Substitutions in a nanobody against bacterial triosephosphate isomerase

The target was a bacterial triosephosphate isomerase: MKPILIANWKMKLGLKESLDLTEKIKKGLIKKESKIHDRFIGVQDRWTKKLDVVLCPPFTALSDVRKKIANTGISLGAQDVFWEEKGAYTGEISAMQLKEVGVKYVIIGHSERRQNLNETDEMIHKKMRLALEAGLIPVLCIGETYEERKDGQKDYVIARELIKALQGIKVNDRQKIIISYEPVWVIGTGQAVESDEAELSAKFIKNSLLDLFSKEFIDNNAAIVYGGSVSSRDAKNFFDQPAIDGALVGAASLDAKEFLAIINKILDL

The starting nanobody, numbered sequentially rather than by an antibody scheme, was: QLQLVESGGGLVQAGGSMRLSCAASRNVHLFLGGWHRQAPGKQRELVAKIVSELILYADSVKGRFTISRDNTKNTVYLQMNSLKVEDTAVYYCAALVLQNARLYWGQGTQVTVSS

All structures and binding effects described here were predicted by computation, and none was measured in a laboratory.

Trial 1 put leucine in place of Phe31 in the nanobody's CDR1 and tyrosine in place of Leu54 in CDR2. Predicted affinity was essentially unchanged. Phe31 had rested against target Ala159, Ile163, Ser208, Asp211 and Leu212, spanning two helical stretches, whereas the smaller leucine reached only Ile163 and Asp211. Tyr54 kept the old leucine's contacts with target Lys203, Phe204 and Asn207, and binder Glu53 gained a backbone hydrogen bond to Asn207. Gains and losses may have cancelled. The starting design remained the current lead.

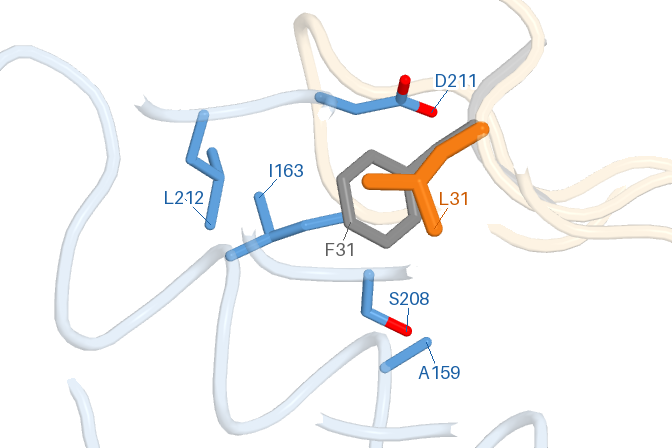
Leucine in place of Phe31, with the old side chain gray, the new one orange, and target Ala159, Ile163, Ser208, Asp211 and Leu212 blue. Here and below, any dashes link polar atoms that lie close in one sampled model; the text counts only contacts that most of the models share.

Trial 2, glutamate in place of Ala101 in CDR3, was disfavored by the calculation. Alanine had sat against target Ile163 and Lys164. Glutamate kept both contacts and added a salt bridge to Lys164, a hydrogen bond to Gln167 and a backbone hydrogen bond to Arg160, while binder Leu54 lost its backbone hydrogen bond to target Asn207. The new polar contacts may not have repaid the cost of stripping water from a carboxylate.

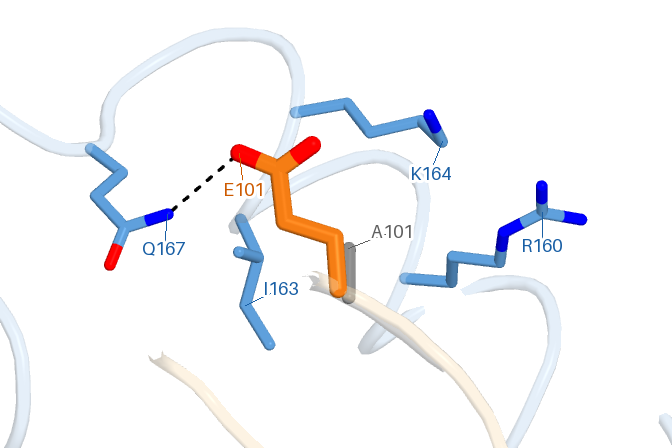
Glutamate in place of Ala101, with target Arg160, Ile163, Lys164 and Gln167.

With glycine in place of Leu32 in CDR1, trial 3 decreased predicted affinity sharply. Leucine had covered target Asp155, Tyr156 and Phe204, and the variant could not be placed reliably on the target. Removing the side chain probably emptied a hydrophobic space beside the two aromatic rings, and may also have loosened the loop.

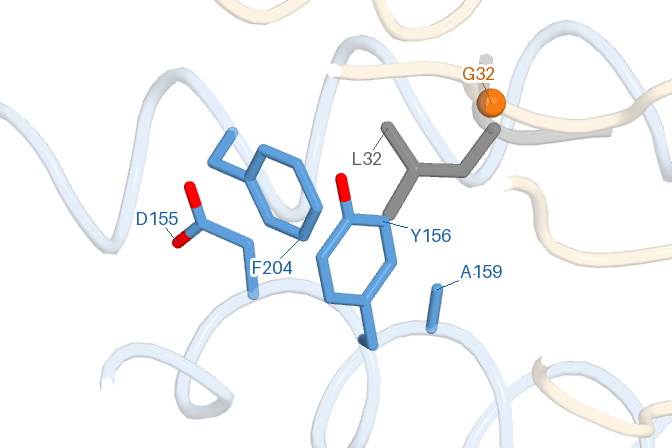
Glycine in place of Leu32, with target Asp155, Tyr156, Ala159 and Phe204.

Trial 4 combined leucine in place of Gly33 in CDR1 with glutamate in place of Gln99 in CDR3, and predicted affinity increased. Position 33 made no stable target contact before or after, and position 99 only grazed target Gln167 in either form. The binder's framework residue Arg69 even lost its salt bridge to target Asp211, so the contacts did not explain the gain. Both substitutions were carried into the current lead.

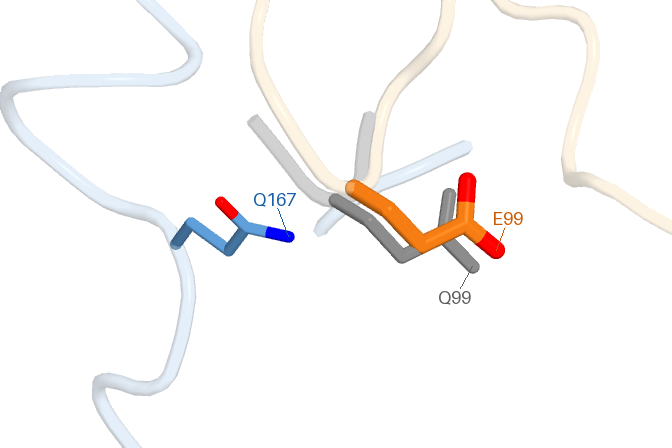
Glutamate in place of Gln99, with target Gln167.

Trial 5 put glutamine back in place of Glu99, and predicted affinity decreased. Either side chain only brushed target Gln167. Because Leu33 stayed, this comparison showed that the calculation preferred glutamate at position 99 in its own right. Longer-range attraction to target Arg160 and Lys164 was one possible reason, though no direct contact supported it. Glu99 was kept.

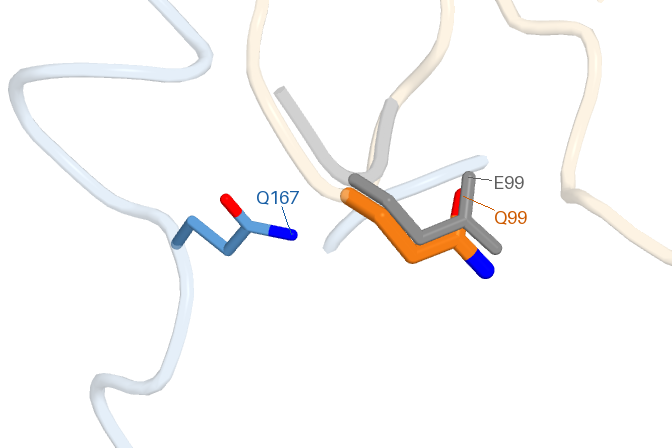
Glutamine in place of Glu99, with target Gln167.

In trial 6, leucine in place of Phe31 came alone, and the calculation disfavored it. As before, leucine held target Ile163 and Asp211 but gave up Ala159, Ser208 and Leu212, and binder Glu53 gained a backbone hydrogen bond to target Asn207. That bond apparently could not replace the broad coverage of the ring. Tyr54 may therefore have offset a loss in trial 1, although the two backgrounds differed.

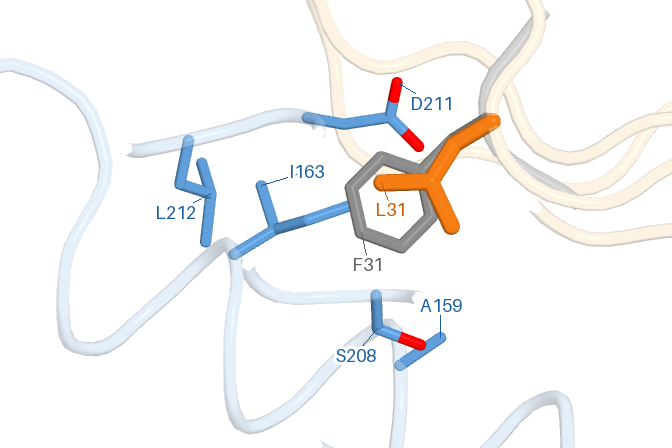
Leucine in place of Phe31, with target Ala159, Ile163, Ser208, Asp211 and Leu212.

Trial 7 paired methionine in place of Phe31 with serine in place of Glu99. Predicted affinity fell steeply, and no dependable model of the complex emerged. Flexible methionine may have filled the space between target Ile163 and Leu212 less well than a rigid ring, while serine removed the charge favored in trial 5. Their separate costs could not be determined.

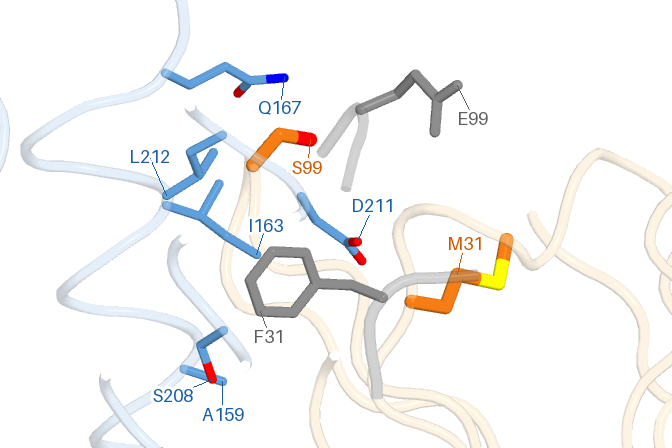
Methionine in place of Phe31 and serine in place of Glu99, laid onto the earlier design's pose, with target Ala159, Ile163, Gln167, Ser208, Asp211 and Leu212.

Trial 8, tyrosine in place of Leu32 with phenylalanine in place of Ser52 in CDR2, was strongly disfavored by the calculation. Leu32 had lain against target Asp155, Tyr156 and Phe204, and Ser52 against Asn207 and Leu210. The variant's position on the target was uncertain. Either aromatic ring might have been too bulky for its site.

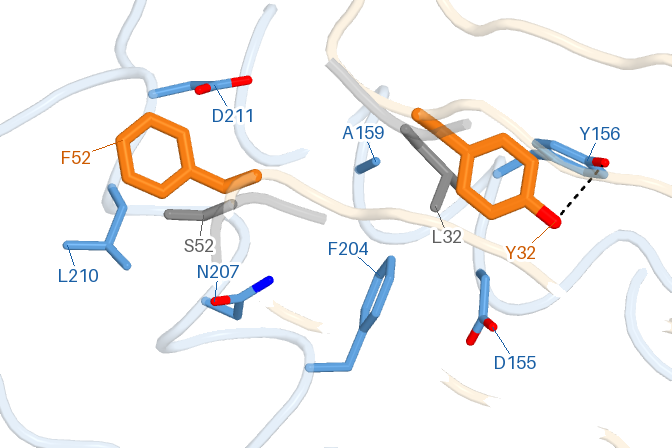
Tyrosine in place of Leu32 and phenylalanine in place of Ser52, with target residues including Asp155, Tyr156, Phe204, Asn207 and Leu210.

Aspartate in place of Asn100 in CDR3 left predicted affinity about level in trial 9. Neither residue made a lasting contact with the target, which fitted the neutral result. The benefit of a negative charge at position 99 did not seem to extend to its neighbor, and the current lead kept Asn100.

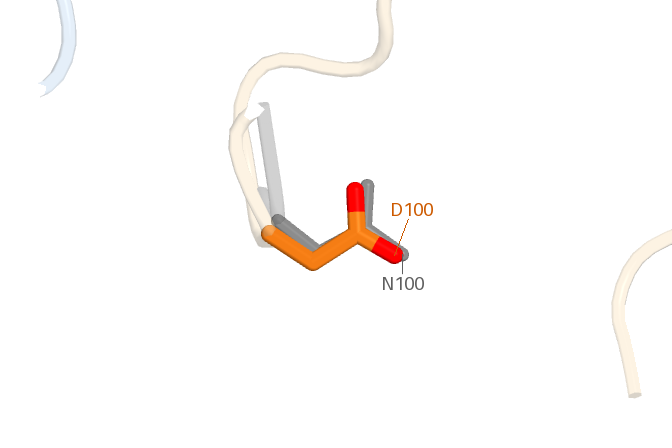
Aspartate in place of Asn100, with no target residue near enough to be drawn.

Trial 10 put glutamine in place of Leu96 in CDR3, giving a large decrease in predicted affinity. Leucine had nestled against target Ala159, Arg160 and Ile163, and the variant had no well-defined binding mode. Alanine, isoleucine and the hydrocarbon stem of arginine offer a largely nonpolar surface, where an amide would probably lose its water without finding good hydrogen-bond partners.

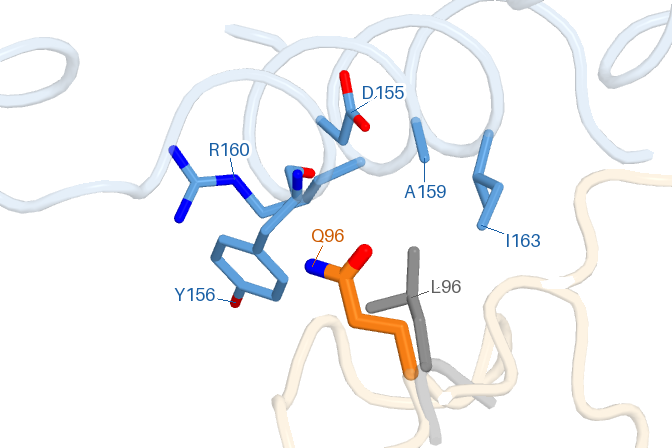
Glutamine in place of Leu96, laid onto the earlier design's pose, with target Asp155, Tyr156, Ala159, Arg160 and Ile163.

Trial 11 put glycine back in place of Leu33 and threonine in place of Ile55 in CDR2. The calculation favored the pair. Neither position held a steady contact with the target before or after, but binder Arg69 recovered its salt bridge to target Asp211. That bridge had disappeared when Leu33 arrived, suggesting an indirect effect of position 33, though neither substitution could be credited alone. The current lead now carried Gly33, Thr55 and Glu99.

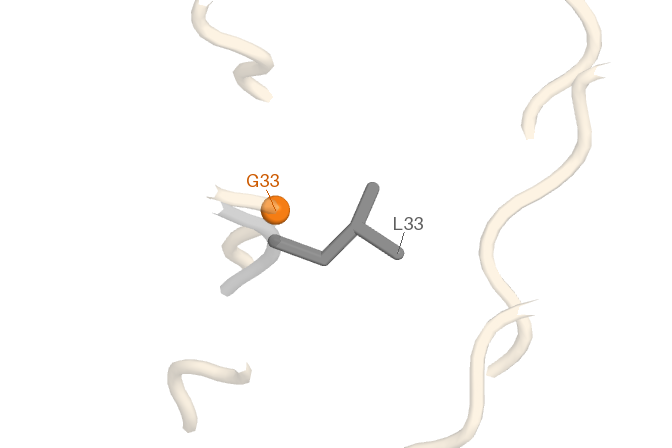
Glycine in place of Leu33, with no target residue near enough to be drawn.

In trial 12, arginine in place of Leu32 and aspartate in place of Leu96 greatly decreased predicted affinity. Between them, the leucines had covered target Asp155, Tyr156, Ala159, Arg160, Ile163 and Phe204. The variant gave no trustworthy bound arrangement. Although target Asp155 and Arg160 offered opposite charges nearby, the cost of burying two charged groups and losing hydrophobic packing probably dominated.

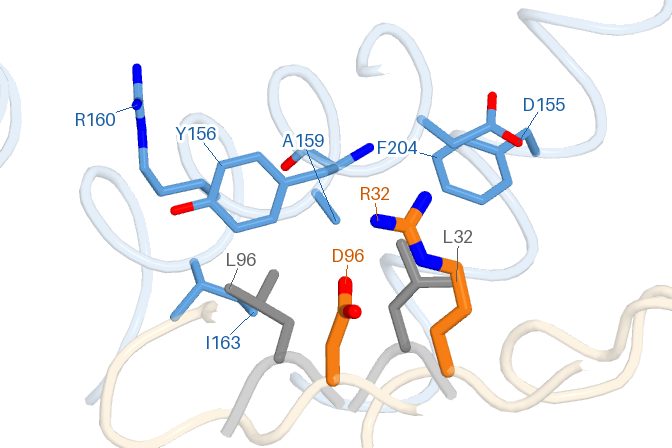
Arginine in place of Leu32 and aspartate in place of Leu96, with target Asp155, Tyr156, Ala159, Arg160, Ile163 and Phe204.

Trial 13, glycine in place of Ser52, increased predicted affinity. Serine had pressed against target Asn207 and Leu210, whereas glycine only skimmed those residues and Asp211. Its neighbors gained contacts instead: binder Glu53 and Leu54 each formed a backbone hydrogen bond to target Asn207, and Glu53 also met Leu210. Glycine's small size and backbone freedom plausibly let CDR2 settle closer to the helix. Gly52 joined the current lead.

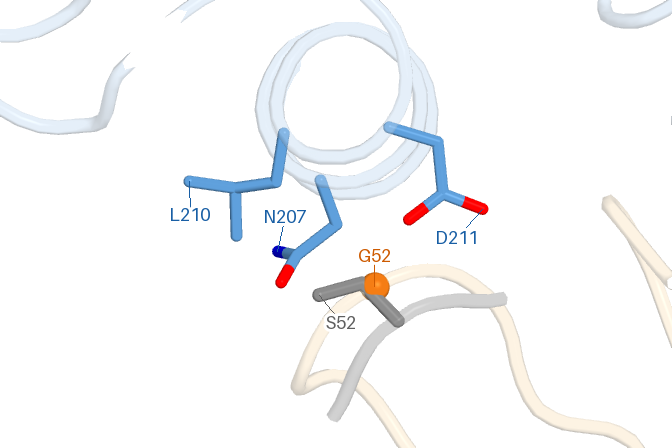
Glycine in place of Ser52, with target Asn207, Leu210 and Asp211.

Trial 14 combined asparagine in place of Val51 in CDR2 with serine in place of Leu98 in CDR3, and the calculation disfavored it heavily. Valine had fitted against target Phe204, Asn207 and Ser208. Asparagine still touched the first two and made hydrogen bonds to Ser208 and the backbone of Phe204. Ser98 kept the backbone hydrogen bond to target Gln167 but lost leucine's packing against Ile163 and Gln167, and binder Leu96 lost contact with target Arg160. The new hydrogen bonds were apparently a poor trade for nonpolar contact, though either substitution could have caused most of the loss.

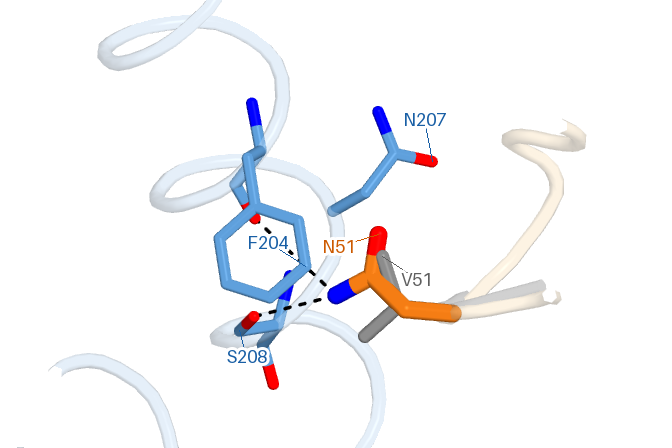
Asparagine in place of Val51, with target Phe204, Asn207 and Ser208.

With glutamine in place of Leu54 in trial 15, predicted affinity decreased. Glutamine preserved the contacts with target Lys203 and Asn207, including the backbone hydrogen bond, but no longer lay against Phe204. The tyrosine in trial 1 had kept that contact, consistent with covering Phe204 being this side chain's main job.

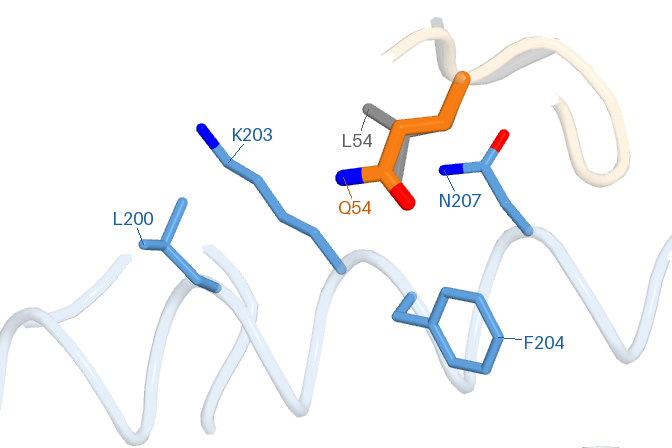
Glutamine in place of Leu54, with target Leu200, Lys203, Phe204 and Asn207.

Trial 16 put aspartate in place of Phe31 and tryptophan in place of Glu53 in CDR2. Predicted affinity dropped sharply, and the complex could not be modelled with confidence. Aspartate removed the ring and would have brought a negative charge close to target Asp211. Tryptophan might also have disturbed the fit of Glu53 against target Asn207 and Leu210, so the loss could not be assigned to either alone.

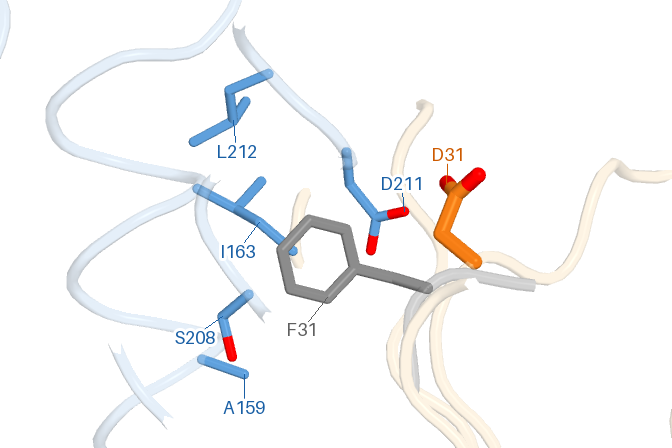
Aspartate in place of Phe31, with target Ala159, Ile163, Ser208, Asp211 and Leu212.

The best design overall came from trial 13, with predicted affinity far above that of the start and a confidently modelled interface. It carried glycine in place of Ser52, threonine in place of Ile55 and glutamate in place of Gln99.

Its sequence was: QLQLVESGGGLVQAGGSMRLSCAASRNVHLFLGGWHRQAPGKQRELVAKIVGELTLYADSVKGRFTISRDNTKNTVYLQMNSLKVEDTAVYYCAALVLENARLYWGQGTQVTVSS

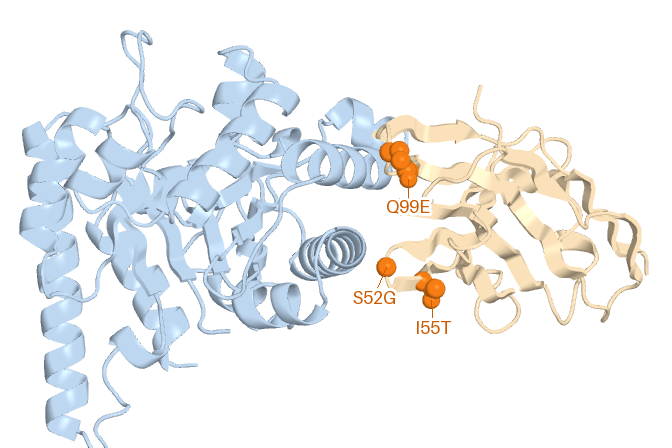
The whole final complex, with the target pale blue, the binder pale orange and the side chains that differ from the start as orange spheres.

The predictions favored a binder that laid hydrophobic side chains across the target's two helical stretches, around Tyr156, Ala159 and Ile163 on one and Phe204 and Leu212 on the other. On the binder, that meant phenylalanine at 31 and leucines at 32, 54 and 96, with Val51 and Leu98 supported as a pair. Around this core, the calculation preferred glycine at 52, accompanied by backbone hydrogen bonds to target Asn207, along with glutamate at 99, alanine over glutamate at 101, and Gly33 together with Thr55. The best model also held salt bridges from binder Lys49 and Arg69 to target Asp155 and Asp211, respectively, though neither binder residue was varied. The changes to avoid, by these predictions, were shrinking the core side chains, making them polar or charged even where new hydrogen bonds formed, and placing aromatic rings at 32 and 52 together.